# Reshaping a minibinder for an Xre family regulator

The target is an Xre family transcriptional regulator from Alphaproteobacteria.

Target sequence: MDIRRIFGANLRHYRLAAGLSQEAVAERMGVDRAHVSSMERGSQNVTLITLWHLADALKIQPADLLDTTPKPPVETSRPARRRLSAPVRRRRNT

Starting binder: SPEAFYQYLFEVAFEVVYLINKIKSEEIRKEMMNKFNEIFKIEDDEEALKKLEELREEVRKLLQ

Predicted starting complex, target first:
Amino acid sequence: MDIRRIFGANLRHYRLAAGLSQEAVAERMGVDRAHVSSMERGSQNVTLITLWHLADALKIQPADLLDTTPKPPVETSRPARRRLSAPVRRRRNT
Amino acid sequence: SPEAFYQYLFEVAFEVVYLINKIKSEEIRKEMMNKFNEIFKIEDDEEALKKLEELREEVRKLLQ
Repeated sequence: MDIRRIFGANLRHYRLAAGLSQEAVAERMGVDRAHVSSMERGSQNVTLITLWHLADALKIQPADLLDTTPKPPVETSRPARRRLSAPVRRRRNT
Repeated sequence: SPEAFYQYLFEVAFEVVYLINKIKSEEIRKEMMNKFNEIFKIEDDEEALKKLEELREEVRKLLQ
């Protein structure tokens, strides 16, 4: 469903722009992180109440999550790990 | 069914935002977007859908 994918992409965009992890959004919403991940992948219909809560958590308007205009990638929200002074567990399963 | 109702509600809400974004006047576009966001204050989802459909028609007229 194209509209669910657009919603999921918007959710990811605004979450990254706010500097929030999926866990942080899930905590604010009172749901599991997997639920946030599912919404971002476009796997779920959401209610108006859920849209309102997401918008509140992200400090945006509900309409922002429904905007069909493509958005540029958020480049800088996660790369700080690459510049740590010591090697860290980046993508390893530990 | 409740699922079909919320699927349709979601689709109408997306369409309204899409149409508002086609309005060339920044001032009118902002006014219509404010109307859209105010609909989320309506607790009754059937009333909210009716308001969304009314707003959709209002915006369609502006685009003609």

Every structure and outcome here is a computed prediction, not an experimental measurement.

## The two contact helices

The first step changes the binder by Leu9→Phe + Phe14→Tyr + Phe40→Ile. Leu9 rests on target Leu48, Phe14 on a target patch including Ile3, Ile6, Phe7 and Leu66, and Phe40 on target Leu48, Leu51, Trp52 and Pro62. The variant is predicted to bind worse than the baseline, meaning the best design so far. No reliable pose emerges to show why.

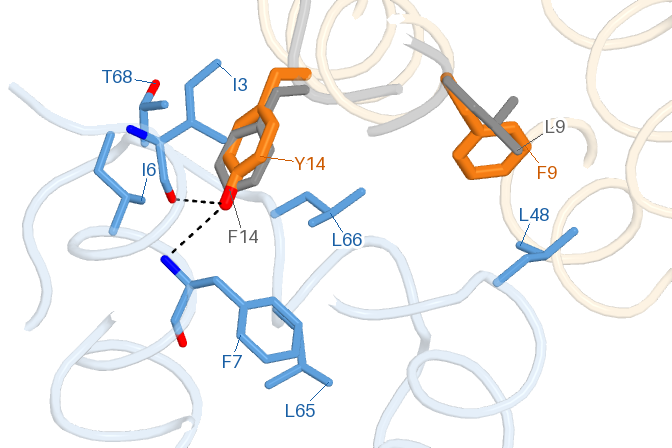
Phe14→Tyr and Leu9→Phe near target Ile3, Phe7 and Leu48, with old side chains gray, new ones orange and target residues blue. Here and below, any dashes link polar atoms that lie close in one sampled model; a bond that most other predictions lack is treated as absent in the text.

Next, Ala13→Lys + Phe14→Trp + Ala48→Ser changes that same Phe14 and alanines that graze target Leu66 and Leu48, respectively. This probably leaves the binder holding far less tightly, by prediction. Its placement is uncertain, so crowding is only a guess.

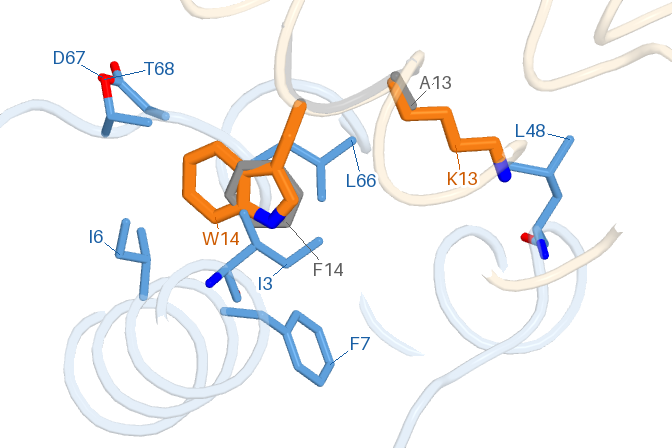
Phe14→Trp and Ala13→Lys, laid onto the earlier pose, near target Phe7 and Leu66.

Leu9→Met + Glu11→Met + Ala13→Ile replaces residues touching target Leu48, Ile3 and, faintly, Leu66. The predicted effect is strongly unfavorable. Without a trustworthy pose, the cause stays open.

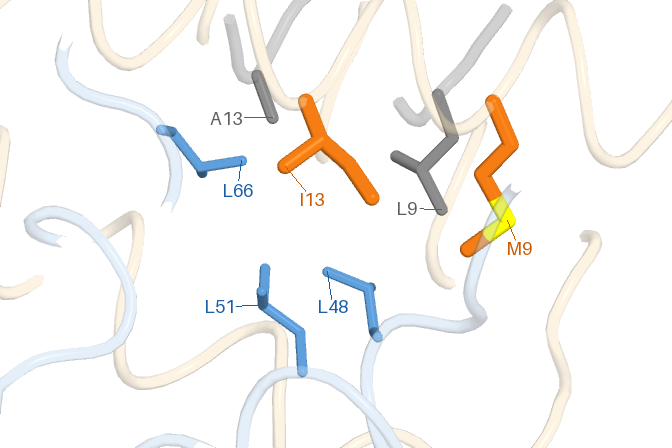
Ala13→Ile and Leu9→Met beside target Leu48, Leu51 and Leu66.

Phe40→Leu alone replaces the ring lying against target Leu48, Leu51, Trp52 and Pro62. It yields a tighter predicted binder and becomes the baseline. Leucine keeps those partners, while binder Lys41 gains target Trp52 and binder Gln7 loses its hydrogen bond to target Asn45. A smaller, flexible hydrophobic side chain may fit this patch more comfortably, though the earlier isoleucine variant cautions that shape could matter too.

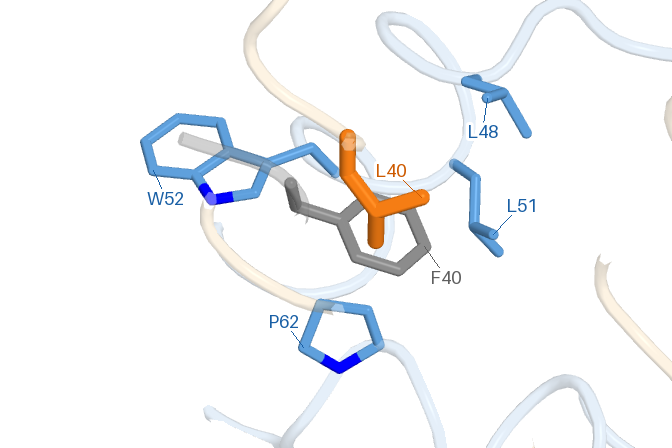
Phe40→Leu among target Leu48, Leu51, Trp52 and Pro62.

## Around target Phe7, Leu48 and Trp52

Ala13→Glu puts a charge where a methyl group brushes target Leu48 and Leu66. This form is expected to grip less tightly. Glutamate lies against target Leu48, whose hydrocarbon probably offers little compensation for the water a carboxylate must shed.

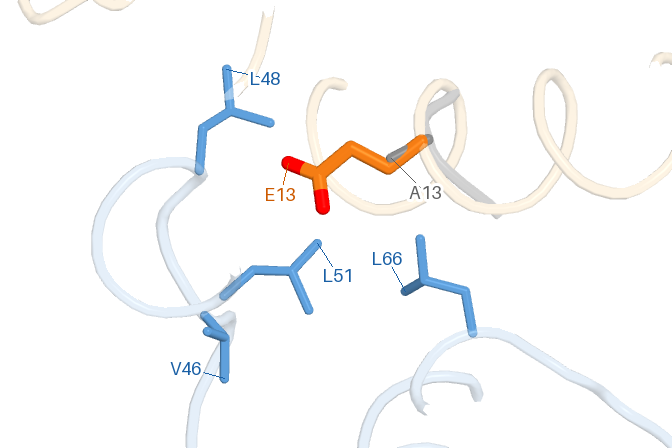
Ala13→Glu near target Val46, Leu48, Leu51 and Leu66.

Gln7→Asp + Phe14→Asn alters a light contact near target Arg4 and the ring covering target Ile3, Ile6, Phe7, Leu66 and Thr68. The variant is a far worse predicted binder. Asp7 forms a salt bridge with target Arg4, and Asn14 hydrogen-bonds to the backbone of target Leu66, but its packing shrinks to Ile3. The new polar bonds apparently cannot replace broad hydrophobic contact.

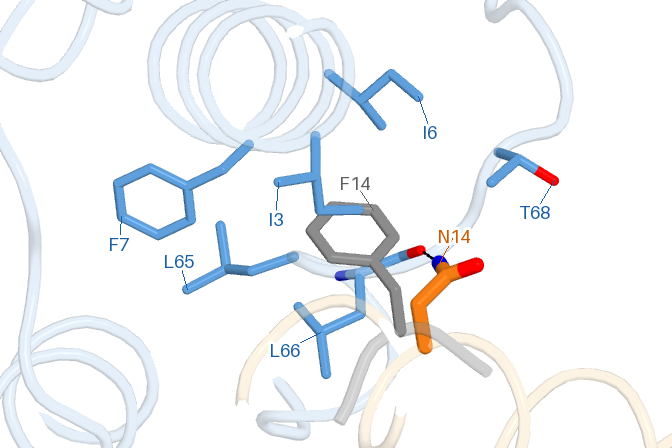
Phe14→Asn facing target Ile3, Ile6, Phe7 and Leu66.

Phe10→Glu + Asn37→Val replaces a ring on target Ile3, Arg4, Phe7 and Val46, and an amide on target Pro62. The pair likely leaves binding much weaker in the model. No dependable pose results, though charge in a greasy patch is a plausible cause.

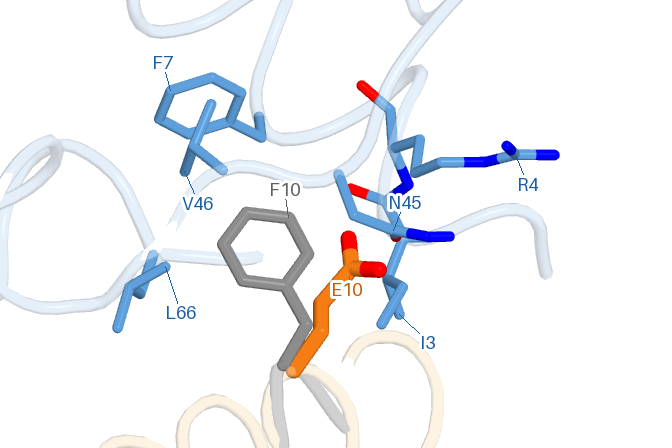
Phe10→Glu, laid onto the earlier pose, near target Ile3, Arg4, Phe7 and Val46.

In Tyr18→His + Leu40→Lys + Lys41→Ser, Tyr18 has no lasting partner, Leu40 covers the patch around target Leu51, and Lys41 leans on target Trp52. The computed verdict is strongly unfavorable. Lys40 keeps target Trp52 and Pro62 but loses Leu48 and Leu51, Ser41 disengages, and His18 grazes target Thr68. Lost nonpolar packing may be responsible.

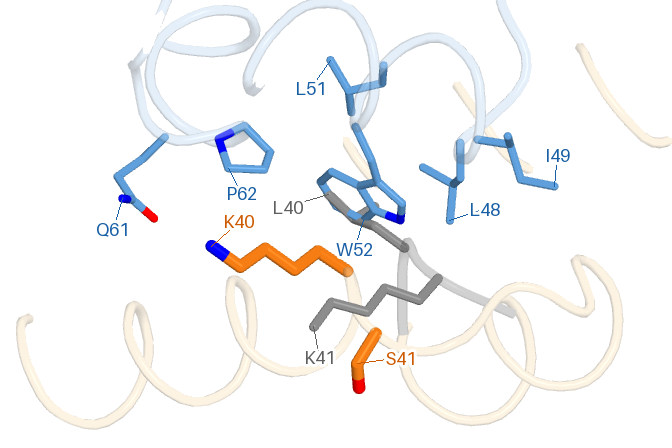
Leu40→Lys and Lys41→Ser near target Leu51, Trp52 and Pro62.

## From target Ala63 to Thr68

Tyr18→Arg + Phe36→Leu changes the unengaged tyrosine and a ring resting on target Leu66. It yields a tighter binder in the model, and both substitutions carry forward. Leu36 sits on target Ala63, Arg18 only skims target Thr68, and binder Phe10 shifts toward target Thr47 and Leu51. The helices may settle differently, but this step cannot divide the credit.

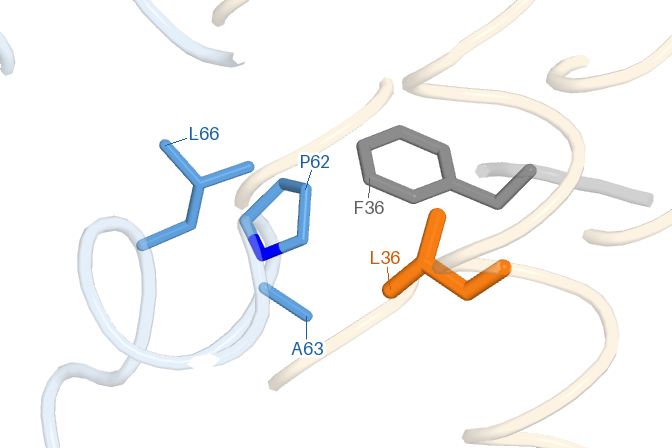
Phe36→Leu beside target Pro62, Ala63 and Leu66.

Val17→Ala + Arg18→Tyr + Met33→Trp trims a valine on target Leu66 and Asp67 and changes residues grazing target Thr68 and Ala63. This form is predicted to grip about as tightly, so the baseline stays. Ala17 gives up target Asp67, while Trp33 reaches both Asp67 and Ala63, perhaps an even trade.

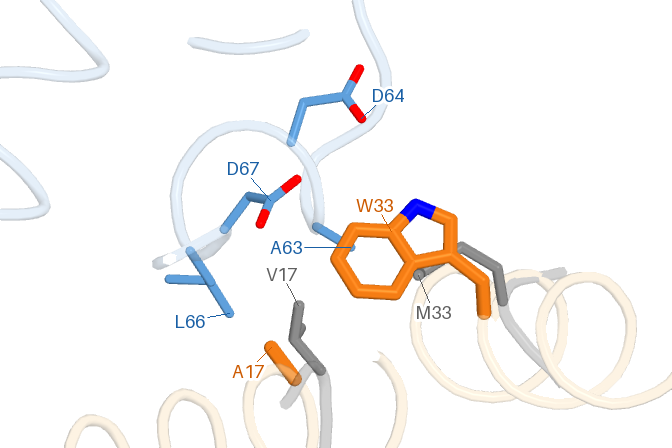
Val17→Ala and Met33→Trp near target Ala63, Leu66 and Asp67.

Arg18→Tyr alone reverts the arginine that skims target Thr68. The variant is modelled to bind about as well as the baseline, which stands. Tyrosine makes no lasting contact, and the tie points to Phe36→Leu as the source of the earlier gain.

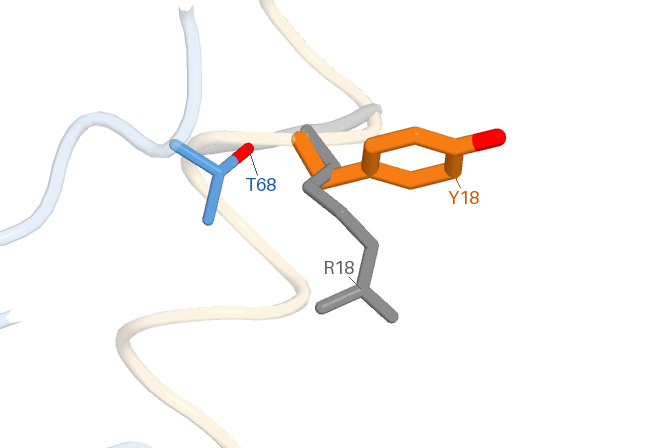
Arg18→Tyr near target Thr68.

## Along the rim

Ala48→Leu + Arg60→Lys changes the binder's third helix, where Ala48 brushes target Leu48 and Arg60 has no stable target contact. Predicted binding comes out far looser. The new leucine meets target Leu48 and Lys60 stays free, but binder Phe10 and Leu40 both lose target Leu51. The extra bulk may prop the interface open.

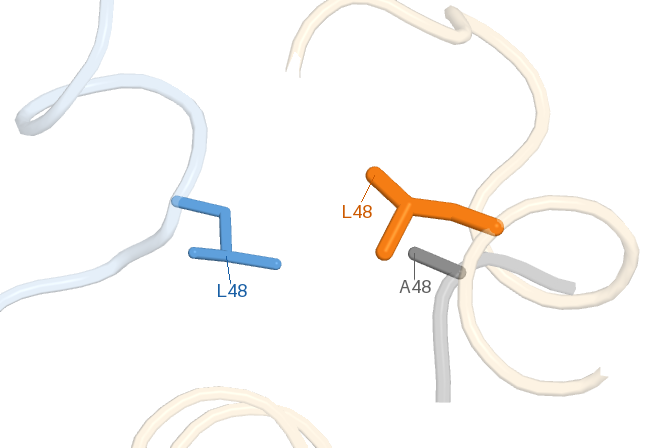
Binder Ala48→Leu beside the target's own Leu48.

Lys41→Met replaces a side chain that lies on target Trp52 and Pro62 and hydrogen-bonds to target Gln61. The predicted effect is neutral, and lysine stays. Of those partners methionine keeps only Pro62, suggesting that the hydrogen bond adds little net benefit.

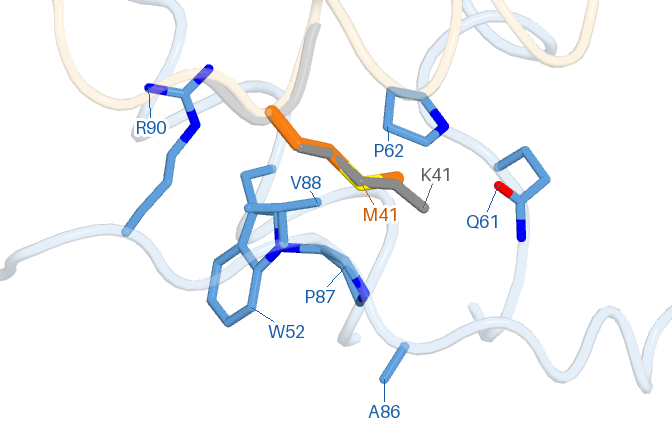
Lys41→Met near target Trp52, Gln61 and Pro62, with the old binder laid onto the new pose.

Leu9→Ala + Val17→Ala + Arg18→Tyr changes the residues on target Leu48, on Leu66 and Asp67, and beside Thr68. It yields a tighter predicted binder and becomes the baseline. The alanines still reach target Leu48 and Leu66. Binder Phe10 returns to target Ile3 and Phe7, and binder Glu11 regains Ile3. Smaller side chains may let the helix seat better. Leu9→Ala is a candidate cause, since the other two appeared in a neutral step with a similar Phe10 shift, but it is not isolated.

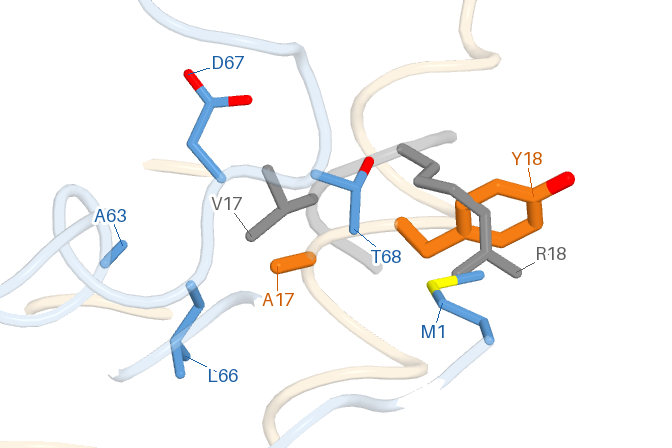
Val17→Ala and Arg18→Tyr near target Met1, Leu66, Asp67 and Thr68.

In Phe5→Trp + Met33→Trp + Ile39→Val, only Met33 starts with a contact, a faint one with target Ala63. This form is expected to grip about as tightly and is not kept. Trp33 covers target Ala63 and Asp67, and binder Asn21 hydrogen-bonds to that aspartate, while binder Lys41 loses target Trp52. The added contacts may be too exposed to matter.

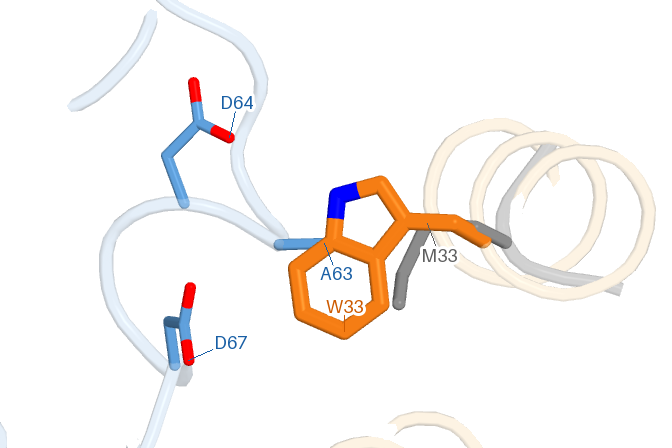
Met33→Trp beside target Ala63, Asp64 and Asp67.

## Around target Pro62 and Ala63

Leu40→Ser shortens the side chain now resting on target Leu51, Pro62 and Ala63. The variant is predicted to be a far worse binder. Serine touches target Trp52 and Pro62 but misses Leu51 and Ala63, and binder Asn37 and Lys41 lose contacts too. A small polar group probably leaves this hydrophobic patch underfilled.

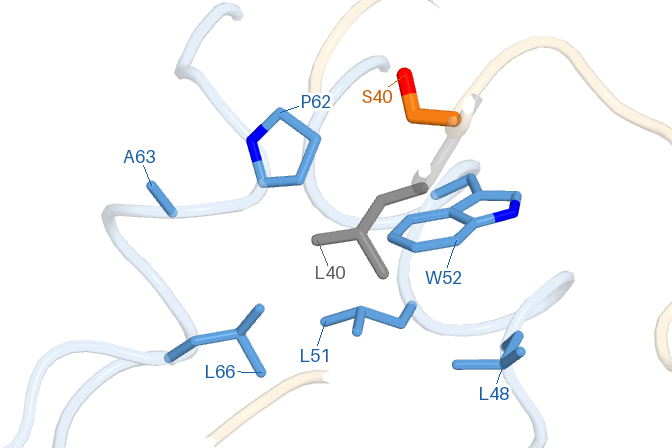
Leu40→Ser among target Leu51, Trp52, Pro62 and Ala63.

Phe10→Gln + Ala17→Trp + Leu40→Tyr changes that leucine, the ring on target Ile3, Phe7 and Val46, and the alanine on target Leu66. Together they are expected to leave the binder holding much less tightly. The model finds no convincing placement, so added polarity and bulk remain suspects only.

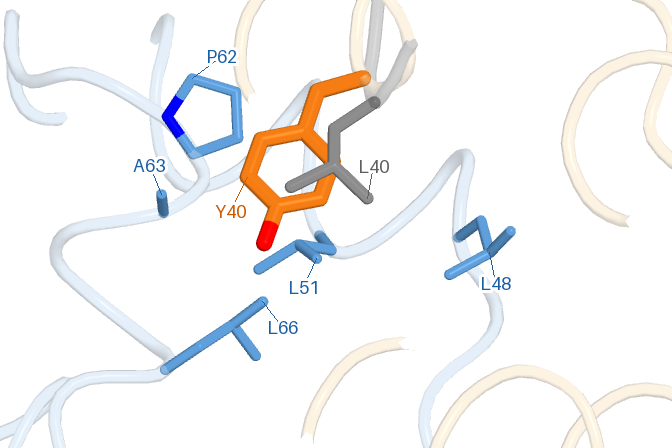
Leu40→Tyr, laid onto the earlier pose, near target Leu51, Pro62 and Ala63.

Phe5→Trp + Met33→Trp again replaces the unengaged Phe5 and the methionine grazing target Ala63. The computed call is neutral, and the baseline holds. Trp33 again meets target Ala63 and Asp67, and the binder's Asn21 hydrogen bond reappears, suggesting that extra contact at this edge is worth little.

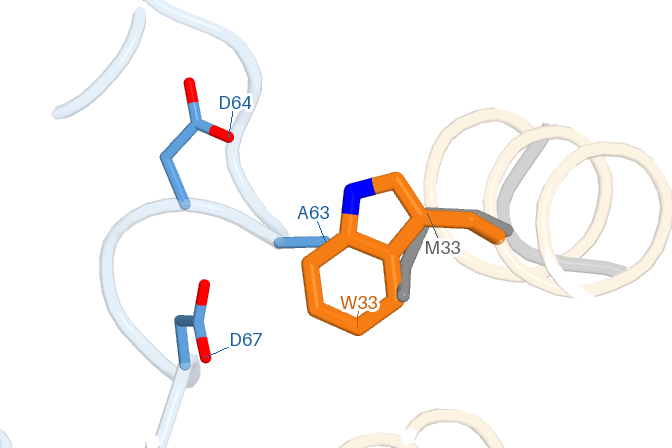
Met33→Trp near target Ala63, Asp64 and Asp67.

In Glu3→Tyr + Ala9→Thr + Asn37→Glu, Glu3 is free, Ala9 touches target Leu48, and Asn37 lies on target Gln61 and Ala63, hydrogen-bonding to the latter's backbone. The step yields a far looser predicted binder. The new residues keep those contacts, which leaves the drop poorly explained. Nearby strain is possible, as binder Leu36 loses target Ala63 and binder Lys41 loses target Gln61 and Pro62.

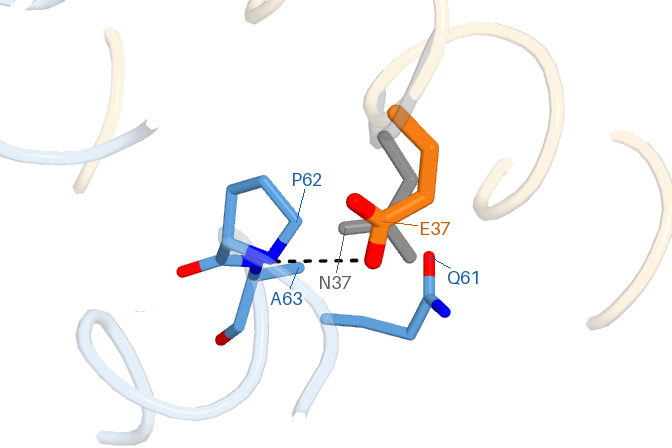
Asn37→Glu beside target Gln61, Pro62 and Ala63.

## The whole interface

The best design carries Leu9→Ala + Val17→Ala + Phe36→Leu + Phe40→Leu, with Tyr18 restored. Every retained substitution makes a side chain smaller, and the result is predicted to bind far better than the start.

Final binder: SPEAFYQYAFEVAFEVAYLINKIKSEEIRKEMMNKLNEILKIEDDEEALKKLEELREEVRKLLQ

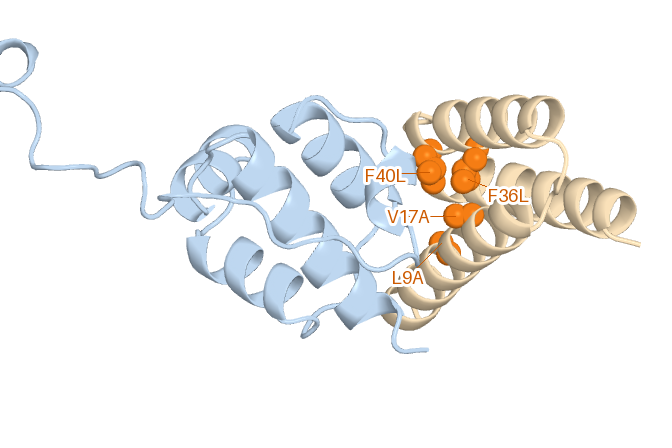
The final complex, with the target pale blue, the binder pale orange and side chains that differ from the start as orange spheres.

The predictions favor keeping binder Phe10 and Phe14 against the hydrophobic patch around target Ile3 and Phe7, although neither is ever substituted alone. On the second helix they favor leucine over phenylalanine, at position 36 against target Ala63 and at position 40 against target Leu51, Pro62 and Ala63. Alanines suit binder positions 9, 13, 17 and 48, and Asn37 supplies a hydrogen bond to the target backbone. Binder positions 5, 18, 33 and 41 tolerate some change.

The predictions argue against charge at binder position 13, a small polar residue at 40 and, less certainly, polar replacements for the two central rings or added bulk facing target Leu48. Above all, they favor a snug nonpolar surface, with small side chains around the aromatic anchors.